Engineer: The target is the cyanophage baseplate Pam3 plug gp18 domain-containing protein.

Target sequence: MNVFNVVDYADQQFGTIINGRRVTIRLRYNGTNDRWSFDLSIDDLPVLTGRRIVTGVDLLKPFNFGLGAIFAVAVTPGAVPDRAALPAGTVLLFQASDEEVEAAAA

Starting nanobody, numbered sequentially along its chain: QVQLQESGGGLVQPGGSLRLSCAASGFTFSNSFMYWVRQAPEKGLEWVSTIGAADGSTYYKDSVKGRFTVSRDNAKNTLYLQMNSLKPEDAAQYYCARINFRDPYIFSGDYRGQGTQVTVSS

Predicted structure:
Amino acid sequence: MNVFNVVDYADQQFGTIINGRRVTIRLRYNGTNDRWSFDLSIDDLPVLTGRRIVTGVDLLKPFNFGLGAIFAVAVTPGAVPDRAALPAGTVLLFQASDEEVEAAAA
Amino acid sequence: QVQLQESGGGLVQPGGSLRLSCAASGFTFSNSFMYWVRQAPEKGLEWVSTIGAADGSTYYKDSVKGRFTVSRDNAKNTLYLQMNSLKPEDAAQYYCARINFRDPYIFSGDYRGQGTQVTVSS
């Protein structure tokens, strides 16, 4: 599992190792559309661009990259992944394996 | 049914330490991601720390990193938060929570205890 540390900048990049591969996420806020999106790179090769961040769904669907799932999860009902919420930790962005997701649902 | 009970809060002076506990029942604790959240007066809920299930990975809000340590004892179904170098801004009601991936919210009324109060005063 990986919980991503989102800092208070509208454009940022962070990385981790998943299943022996380097995974890089670039997180960007678009003030014109009032939305966050991310780009995903695996071993420095871009595989997703401009994926909008919303709560309650696996942000990697329908693709199978072998990374499990990425979720945005609100701390409370009514919190949305707006400009302030991700840096404040009011909405968390994290990666979980398929096994972890299935086990936690049991 | 899921039950969580927090304990270990109290009154400390700035720079002091407390260890919070969260006793869990009604679910498979060892497979669950566990969270600490807190709520200060006149503020919303704030995420503090997360601990993973399988690899024991730990994550912290920047303002507590290096001062707080989350841990778990799966044999006792218990989550801990060691809080060192406490500051007045850490004063809050602290809650533990587990995530349910079918629920888009960490802090649901059905998945929390009563909380434990931490007060930091000079």
């Amino acid at each position: 599992m990986n919980v991503f540390n989102v800092v208070d900048y509208a454009d940022q990049q962070f990385g981790t190792i998943i299943n022996g591969r380097r995974v890089t996420i670039r997180l960007r806020y678009n003030g014109t559309n009032d939305r966050w999106s991310f780009d995903l790179s695996i071993d420095d090769l871009p595989v997703l661009t401009g994926r909008r961040i919303v709560t309650g769904v696996d942000l990697l669907k329908p693709f199978n990259f072998g990374l499990g799932a990425i979720f945005a999860v609100a701390v409370t009902p009514g919190a949305v992944p707006d400009r302030a919420a991700l840096p404040a930790g009011t909405v968390l962005l994290f990666q979980a394996s398929d096994e972890e997701v299935e086990a936690a649902a049991a | 049914q899921v039950q969580l009970q927090e304990s270990g809060g109290g009154l400390v002076q700035p720079g002091g330490s407390l260890r919070l506990s969260c006793a869990a029942s009604g679910f498979t604790f060892s497979n669950s991601f566990m969270y600490w959240v807190r709520q200060a007066p006149e503020k919303g809920l704030e995420w503090v720390s997360t601990i993973g299930a399988a690899d024991g990975s730990t994550y912290y809000k920047d303002s507590v990193k290096g001062r707080f340590t989350v841990s778990r004892d799966n044999a006792k179904n218990t989550l801990y938060l060691q809080m060192n170098s406490l500051k007045p801004e850490d004063a809050a009601q602290y809650y533990c929570a587990r995530i349910n991936f079918r629920d888009p919210y960490i802090f649901s009324g059905d998945y929390r205890g009563q909380g434990t109060q931490v007060t930091v005063s000079s």

Analyst: All structures and binding effects here are computed predictions, which only experiments could confirm.

Engineer: The first round changes the binder by A54F/I99W. What happens?

Analyst: Ala54 in CDR2 only grazes target Glu100, while Ile99 in CDR3 rests on the target's strand residues Val73 and Phe94. The pair is predicted to strengthen binding and becomes the working design. Phe54 lies against Glu99, Glu100 and Ala103 on the target's helix, and Trp99 keeps both strand contacts while adding target Phe71. The larger rings probably bury more surface, though neither can be credited alone.

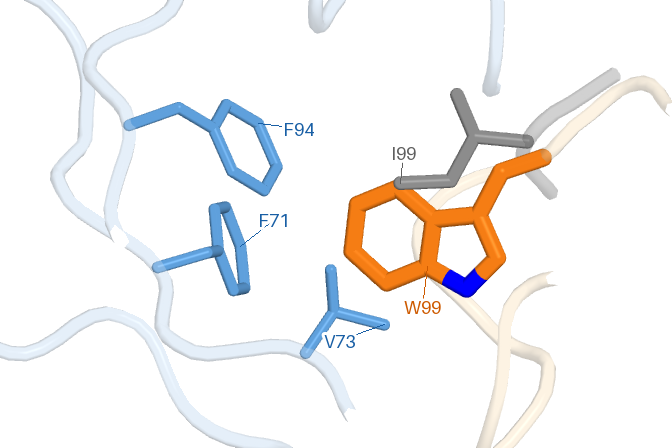
I99W beside target Phe71, Val73 and Phe94, with the old side chain gray, the new one orange and target residues blue. These views use one predicted model apiece and draw its polar contacts as dashes; a bond that most other predictions lack is treated as absent in the text.

Engineer: What about F54K/D55Y in CDR2?

Analyst: Phe54 covers that helix, and Asp55 hydrogen-bonds to the backbone of target Met1, despite sitting near the like-charged Glu100. Predicted affinity decreases, so the working design stays. Neither new residue holds a steady contact. Relieving the charge repulsion apparently does not make up for the lost hydrogen bond, the lost packing, or both.

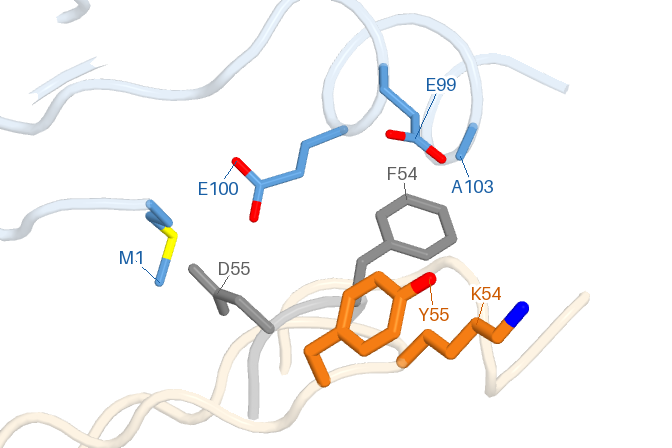
F54K/D55Y with target Met1, Glu99, Glu100 and Ala103.

Engineer: How does W99F/I106S fare in CDR3?

Analyst: Trp99 meets target Phe71, Val73 and Phe94. Ile106 touches target Val73, Val75 and Leu92 and shares a backbone hydrogen bond with Ala74. Computed binding goes down. The variant cannot be placed reliably, so its contacts are unknown, but a smaller ring and a polar serine would plausibly cover this hydrophobic surface less well.

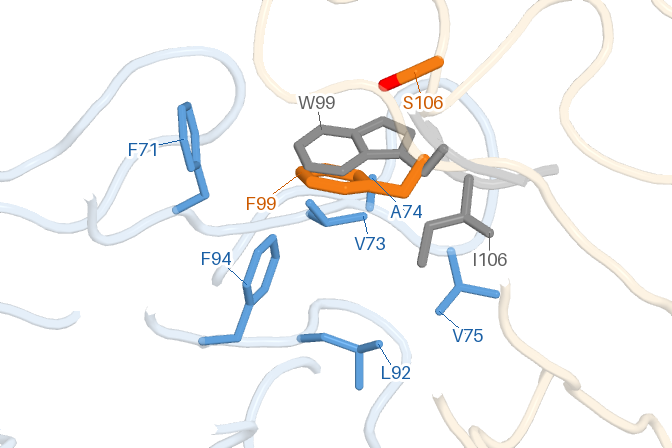
W99F/I106S with target Phe71, Val73, Ala74, Val75, Leu92 and Phe94.

Engineer: And W99D/I106L at the same positions?

Analyst: This again replaces Trp99 and Ile106 over the target's hydrophobic strands. It is predicted to bind far more weakly, and its position on the target is uncertain. Leucine stays hydrophobic, so I suspect the cost of burying a charged aspartate, although this round does not separate the two.

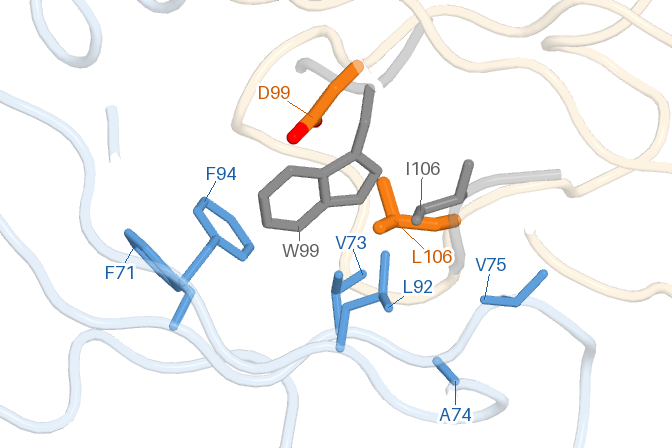
W99D/I106L laid onto the earlier design's pose, with target Phe71, Val73, Ala74, Val75, Leu92 and Phe94.

Engineer: What does Y59W/W99Y do?

Analyst: Tyr59 in CDR2 lies along target Met1, Asn2 and Val3 and hydrogen-bonds to the Met1 backbone, while Trp99 sits on the patch around target Phe94. Predicted binding is greatly reduced, with no dependable model of the new contacts. Both replacements are aromatic, which suggests that ring size or the placement of polar atoms matters at one or both sites.

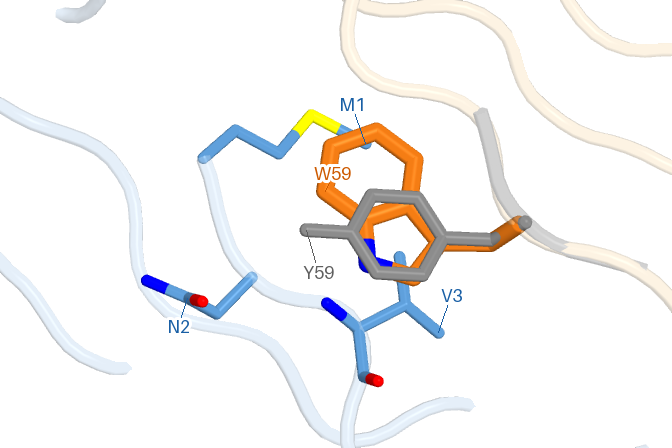
Y59W laid onto the earlier design's pose, with target Met1, Asn2 and Val3.

Engineer: Next is G52K/Y59R, both in CDR2.

Analyst: Gly52 just brushes target Met1, and Tyr59 holds the same N-terminal stretch. Predicted affinity decreases sharply, and the working design still carries only A54F/I99W. No trustworthy arrangement emerges. Lysine may not fit where glycine was, and arginine may be a poor substitute for tyrosine's ring.

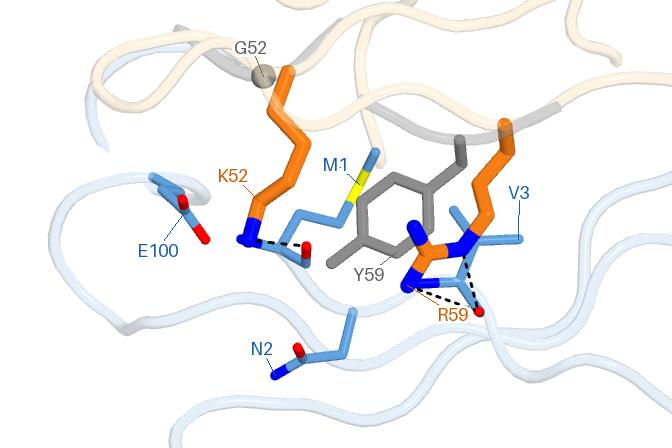
G52K/Y59R with target Met1, Asn2, Val3 and Glu100.

Engineer: What comes of N31D/F33G in CDR1?

Analyst: Asn31 touches target Ala103, and Phe33 contacts target Met1, Ala96 and Glu100. Computed binding goes up, and both changes join the working design. Asp31 keeps its contact, while Gly33 hardly reaches Met1. Elsewhere, binder Trp99 trades target Val73 for Met1, binder Thr50 shifts from Met1 to Val3, and binder Leu45 swaps packing against Thr76 for a backbone hydrogen bond. Removing the ring may let its neighbors settle better, but Asp31 could also contribute.

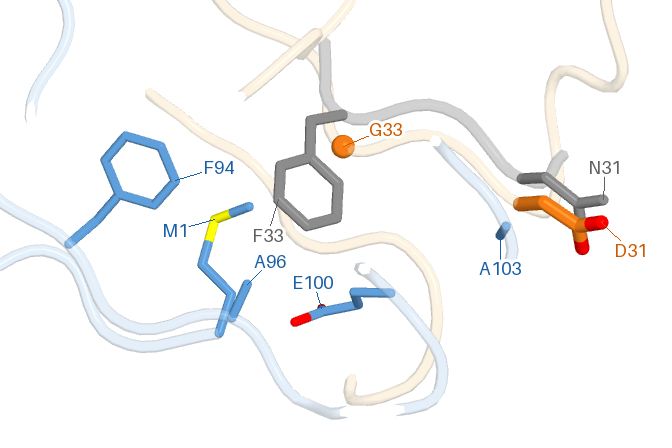
N31D/F33G with target Met1, Phe94, Ala96, Glu100 and Ala103.

Engineer: How about A53Q/Y105W?

Analyst: Ala53 in CDR2 skims target Glu100, and Tyr105 in CDR3 runs along target Ala74, Val75, Thr76 and Pro77. The pair is predicted to weaken binding and is dropped. Gln53 now rests against Glu100, and Trp105 hydrogen-bonds to the Val75 backbone but leaves Thr76. Binder Lys61 also loses its hydrogen bond to target Ala88. With gains and losses mixed, the contacts do not clearly explain the result.

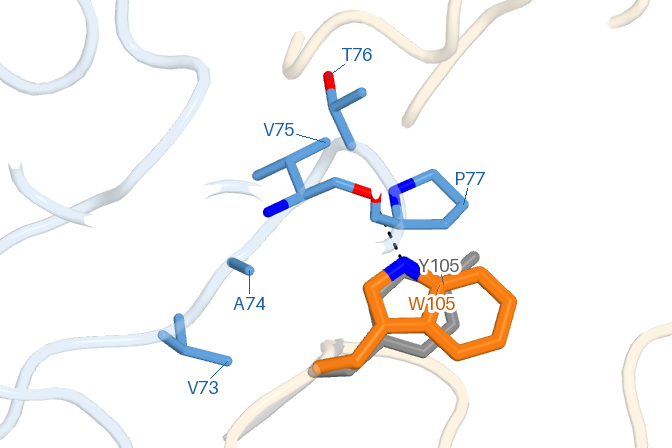
Y105W with target Val73, Ala74, Val75, Thr76 and Pro77.

Engineer: What happens with W99N/I106L?

Analyst: In the working design, Trp99 contacts target Met1, Phe94, Ala96 and Glu100, while Ile106 touches target Val75 and bonds to the Ala74 backbone. Predicted binding is reduced. Leu106 preserves both interactions, but Asn99 retains only Phe94, so losing tryptophan's broad surface is the likelier cause.

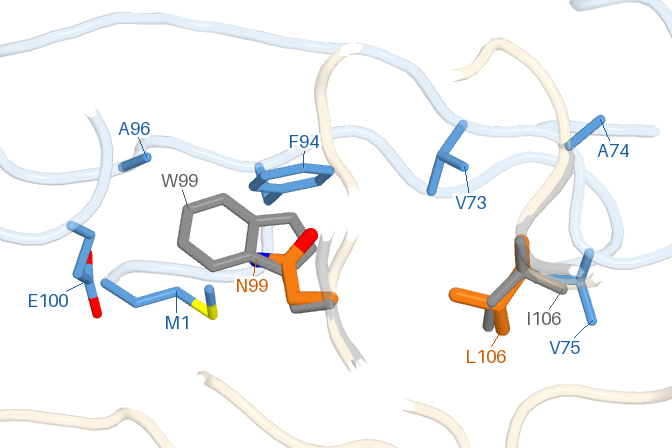
W99N/I106L with target Met1, Val73, Ala74, Val75, Phe94, Ala96 and Glu100.

Engineer: And W99D/I106L on this working design?

Analyst: Trp99 and Ile106 start from those same contacts. Computed binding goes down steeply. Asp99 scarcely reaches target Met1 and Phe94, and Leu106 keeps its backbone bond but loses target Val75, which binder Val37 now touches. This variant differs from the previous one only by aspartate in place of asparagine, so the extra loss belongs to position 99. A negative charge probably suits neither the hydrophobic patch nor nearby target Glu100.

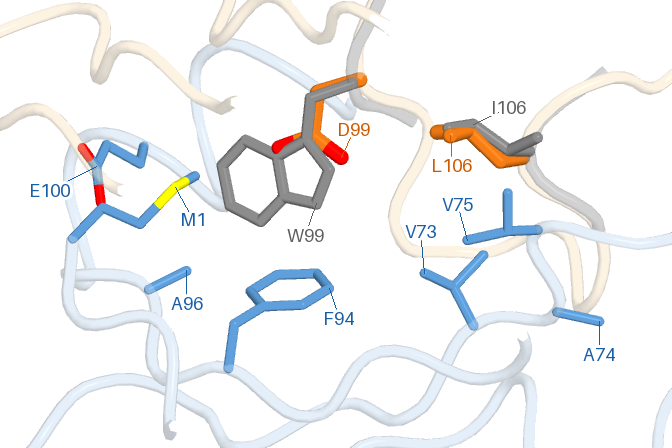
W99D/I106L with target Met1, Val73, Ala74, Val75, Phe94, Ala96 and Glu100.

Engineer: What is the prediction for G52L/F101W?

Analyst: Gly52 makes glancing contact with target Met1. Phe101 in CDR3 sits between the target's strands and helix, touching Phe71, Phe94, Val101 and Ala104. The variant is predicted to bind much more weakly and has no reliable placement. Either larger side chain could crowd the interface, and the result echoes the earlier round that replaced Gly52.

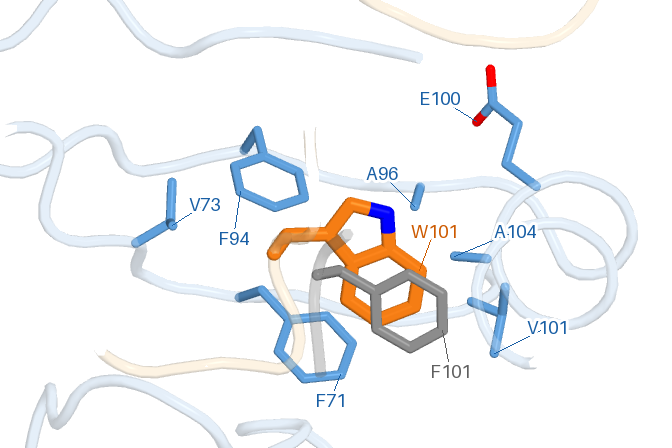
F101W with target Phe71, Val73, Phe94, Ala96, Glu100, Val101 and Ala104.

Engineer: Where does D31Q/I106P lead?

Analyst: Asp31 meets target Ala103, and Ile106 has its Val75 contact and backbone bond to Ala74 on the target. Predicted affinity decreases. Gln31 only brushes Ala103, and Pro106 touches target Val73 while losing both earlier interactions. Proline has no backbone amide hydrogen to donate, so broken pairing with the target's strand is a plausible cause.

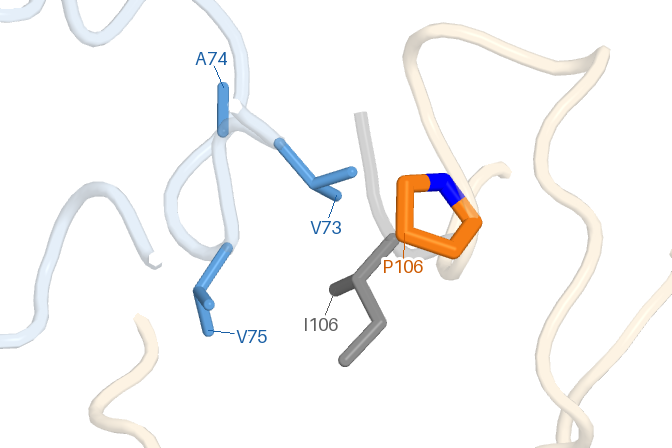
I106P with target Val73, Ala74 and Val75.

Engineer: What about D55I/F101W?

Analyst: Asp55 bonds to the backbone of target Met1 near Glu100, and Phe101 bridges the target's strands and helix. These changes are predicted to weaken binding. Ile55 finds no lasting contact, and Trp101 gains target Ala105 but loses Phe94. Binder Ala53 gains a backbone hydrogen bond to Glu100, while binder Phe54 leaves Ala103. The missing Met1 bond or Phe94 contact may be responsible. Since G52L/F101W fares worse still, leucine at 52 seems more costly than isoleucine at 55.

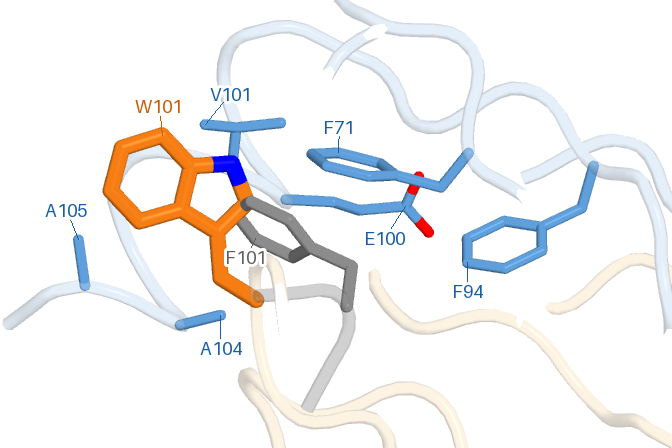
F101W with target Phe71, Phe94, Glu100, Val101, Ala104 and Ala105.

Engineer: How does G33I/T50Y turn out?

Analyst: Gly33 is only just in reach of target Met1, and Thr50 in CDR2 touches target Val3. Predicted binding is reduced. Ile33 contacts target Met1 and Glu100, Tyr50 contacts Met1 and Leu92, and binder Ala53 and Arg98 gain hydrogen bonds. However, binder Tyr35, Trp47 and Leu45 lose their interactions with target Leu92, Val3 and Thr76, respectively. The added bulk may displace useful neighbors.

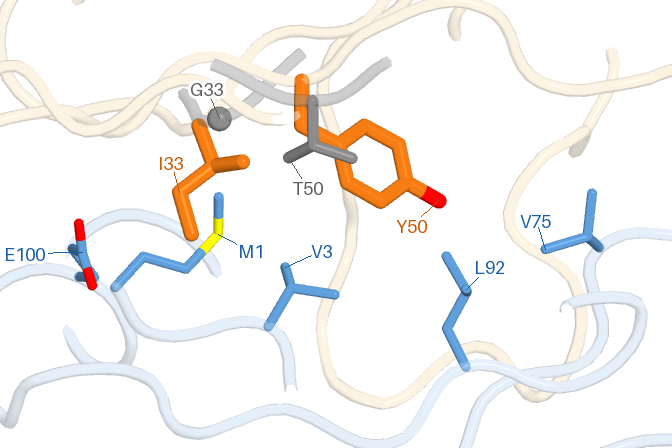
G33I/T50Y with target Met1, Val3, Val75, Leu92 and Glu100.

Engineer: And R102L/P104W in CDR3?

Analyst: Arg102 lightly touches target Gly56, Val101 and Ala105. Pro104 rests on target Thr55 and pairs with the Ala74 backbone. Computed binding goes down, leaving the working design as it is. Leu102 has no stable partner, and Trp104 keeps the backbone bond but moves from Thr55 to Gly56. The contacts explain little here, though proline's rigidity may help shape the loop.

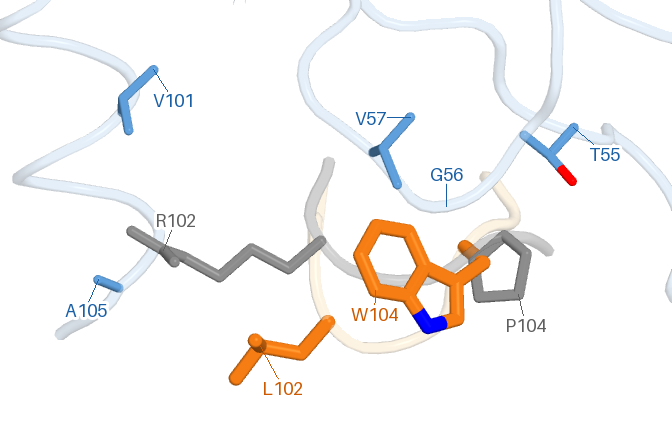
R102L/P104W with target Thr55, Gly56, Val57, Val101 and Ala105.

Engineer: What does Y35W/F54Q do?

Analyst: Tyr35 in CDR1 touches target Leu92, and Phe54 lies on target Glu99, Glu100 and Ala103. The variant is predicted to bind more tightly and becomes the working design. Trp35 spans target Val73, Leu92 and Phe94, while Gln54 makes no persistent contact. Binder Ala53 and Phe101 gain backbone hydrogen bonds to target Glu100 and Ala104, respectively, though binder Asp31, Lys61 and Trp99 let go of target Ala103, Ala88 and Met1. Wider coverage of the hydrophobic strands probably outweighs the losses, but neither change is tested alone.

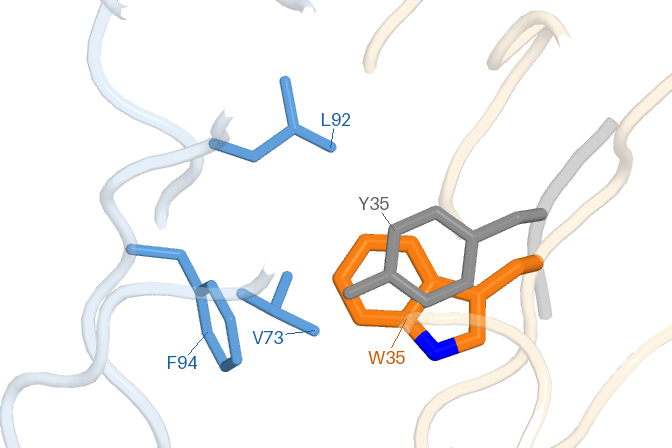
Y35W with target Val73, Leu92 and Phe94.

Engineer: Which design is best overall?

Analyst: The one carrying N31D/F33G/Y35W/A54Q/I99W, whose predicted binding is greatly improved over the start.

Its sequence is: QVQLQESGGGLVQPGGSLRLSCAASGFTFSDSGMWWVRQAPEKGLEWVSTIGAQDGSTYYKDSVKGRFTVSRDNAKNTLYLQMNSLKPEDAAQYYCARWNFRDPYIFSGDYRGQGTQVTVSS

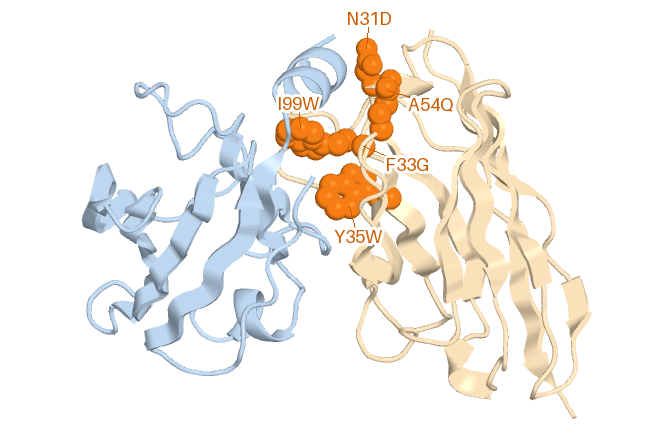
The whole final complex, with the target pale blue, the binder pale orange and side chains that differ from the start as orange spheres.

Engineer: So what does this target want from a binder?

Analyst: The predictions favor large aromatic side chains over its hydrophobic strands and adjoining helix. Binder Trp35 covers target Val73, Leu92 and Phe94, binder Trp99 reaches from Phe71 and Phe94 to the helix, and binder Phe101 sits against Phe71, Val101 and Ala104. They also favor keeping binder Pro104 and Ile106 paired with the backbone of target Ala74, with Tyr105 between them. At the target's N-terminus, binder Tyr59 and Asp55 supply hydrogen bonds to Met1, while glycines at binder positions 33 and 52 appear to leave useful room. Position 54 need not touch the target.

Because the changes come in pairs, most single-position lessons are inferences. With that caution, the predictions favor avoiding smaller or polar replacements for Trp99, especially aspartate, along with proline or serine at 106 and extra bulk at 33, 50 or 52. Tryptophan is no general remedy either, since the variants carrying it at 59, 101, 104 or 105 are all predicted to bind more weakly.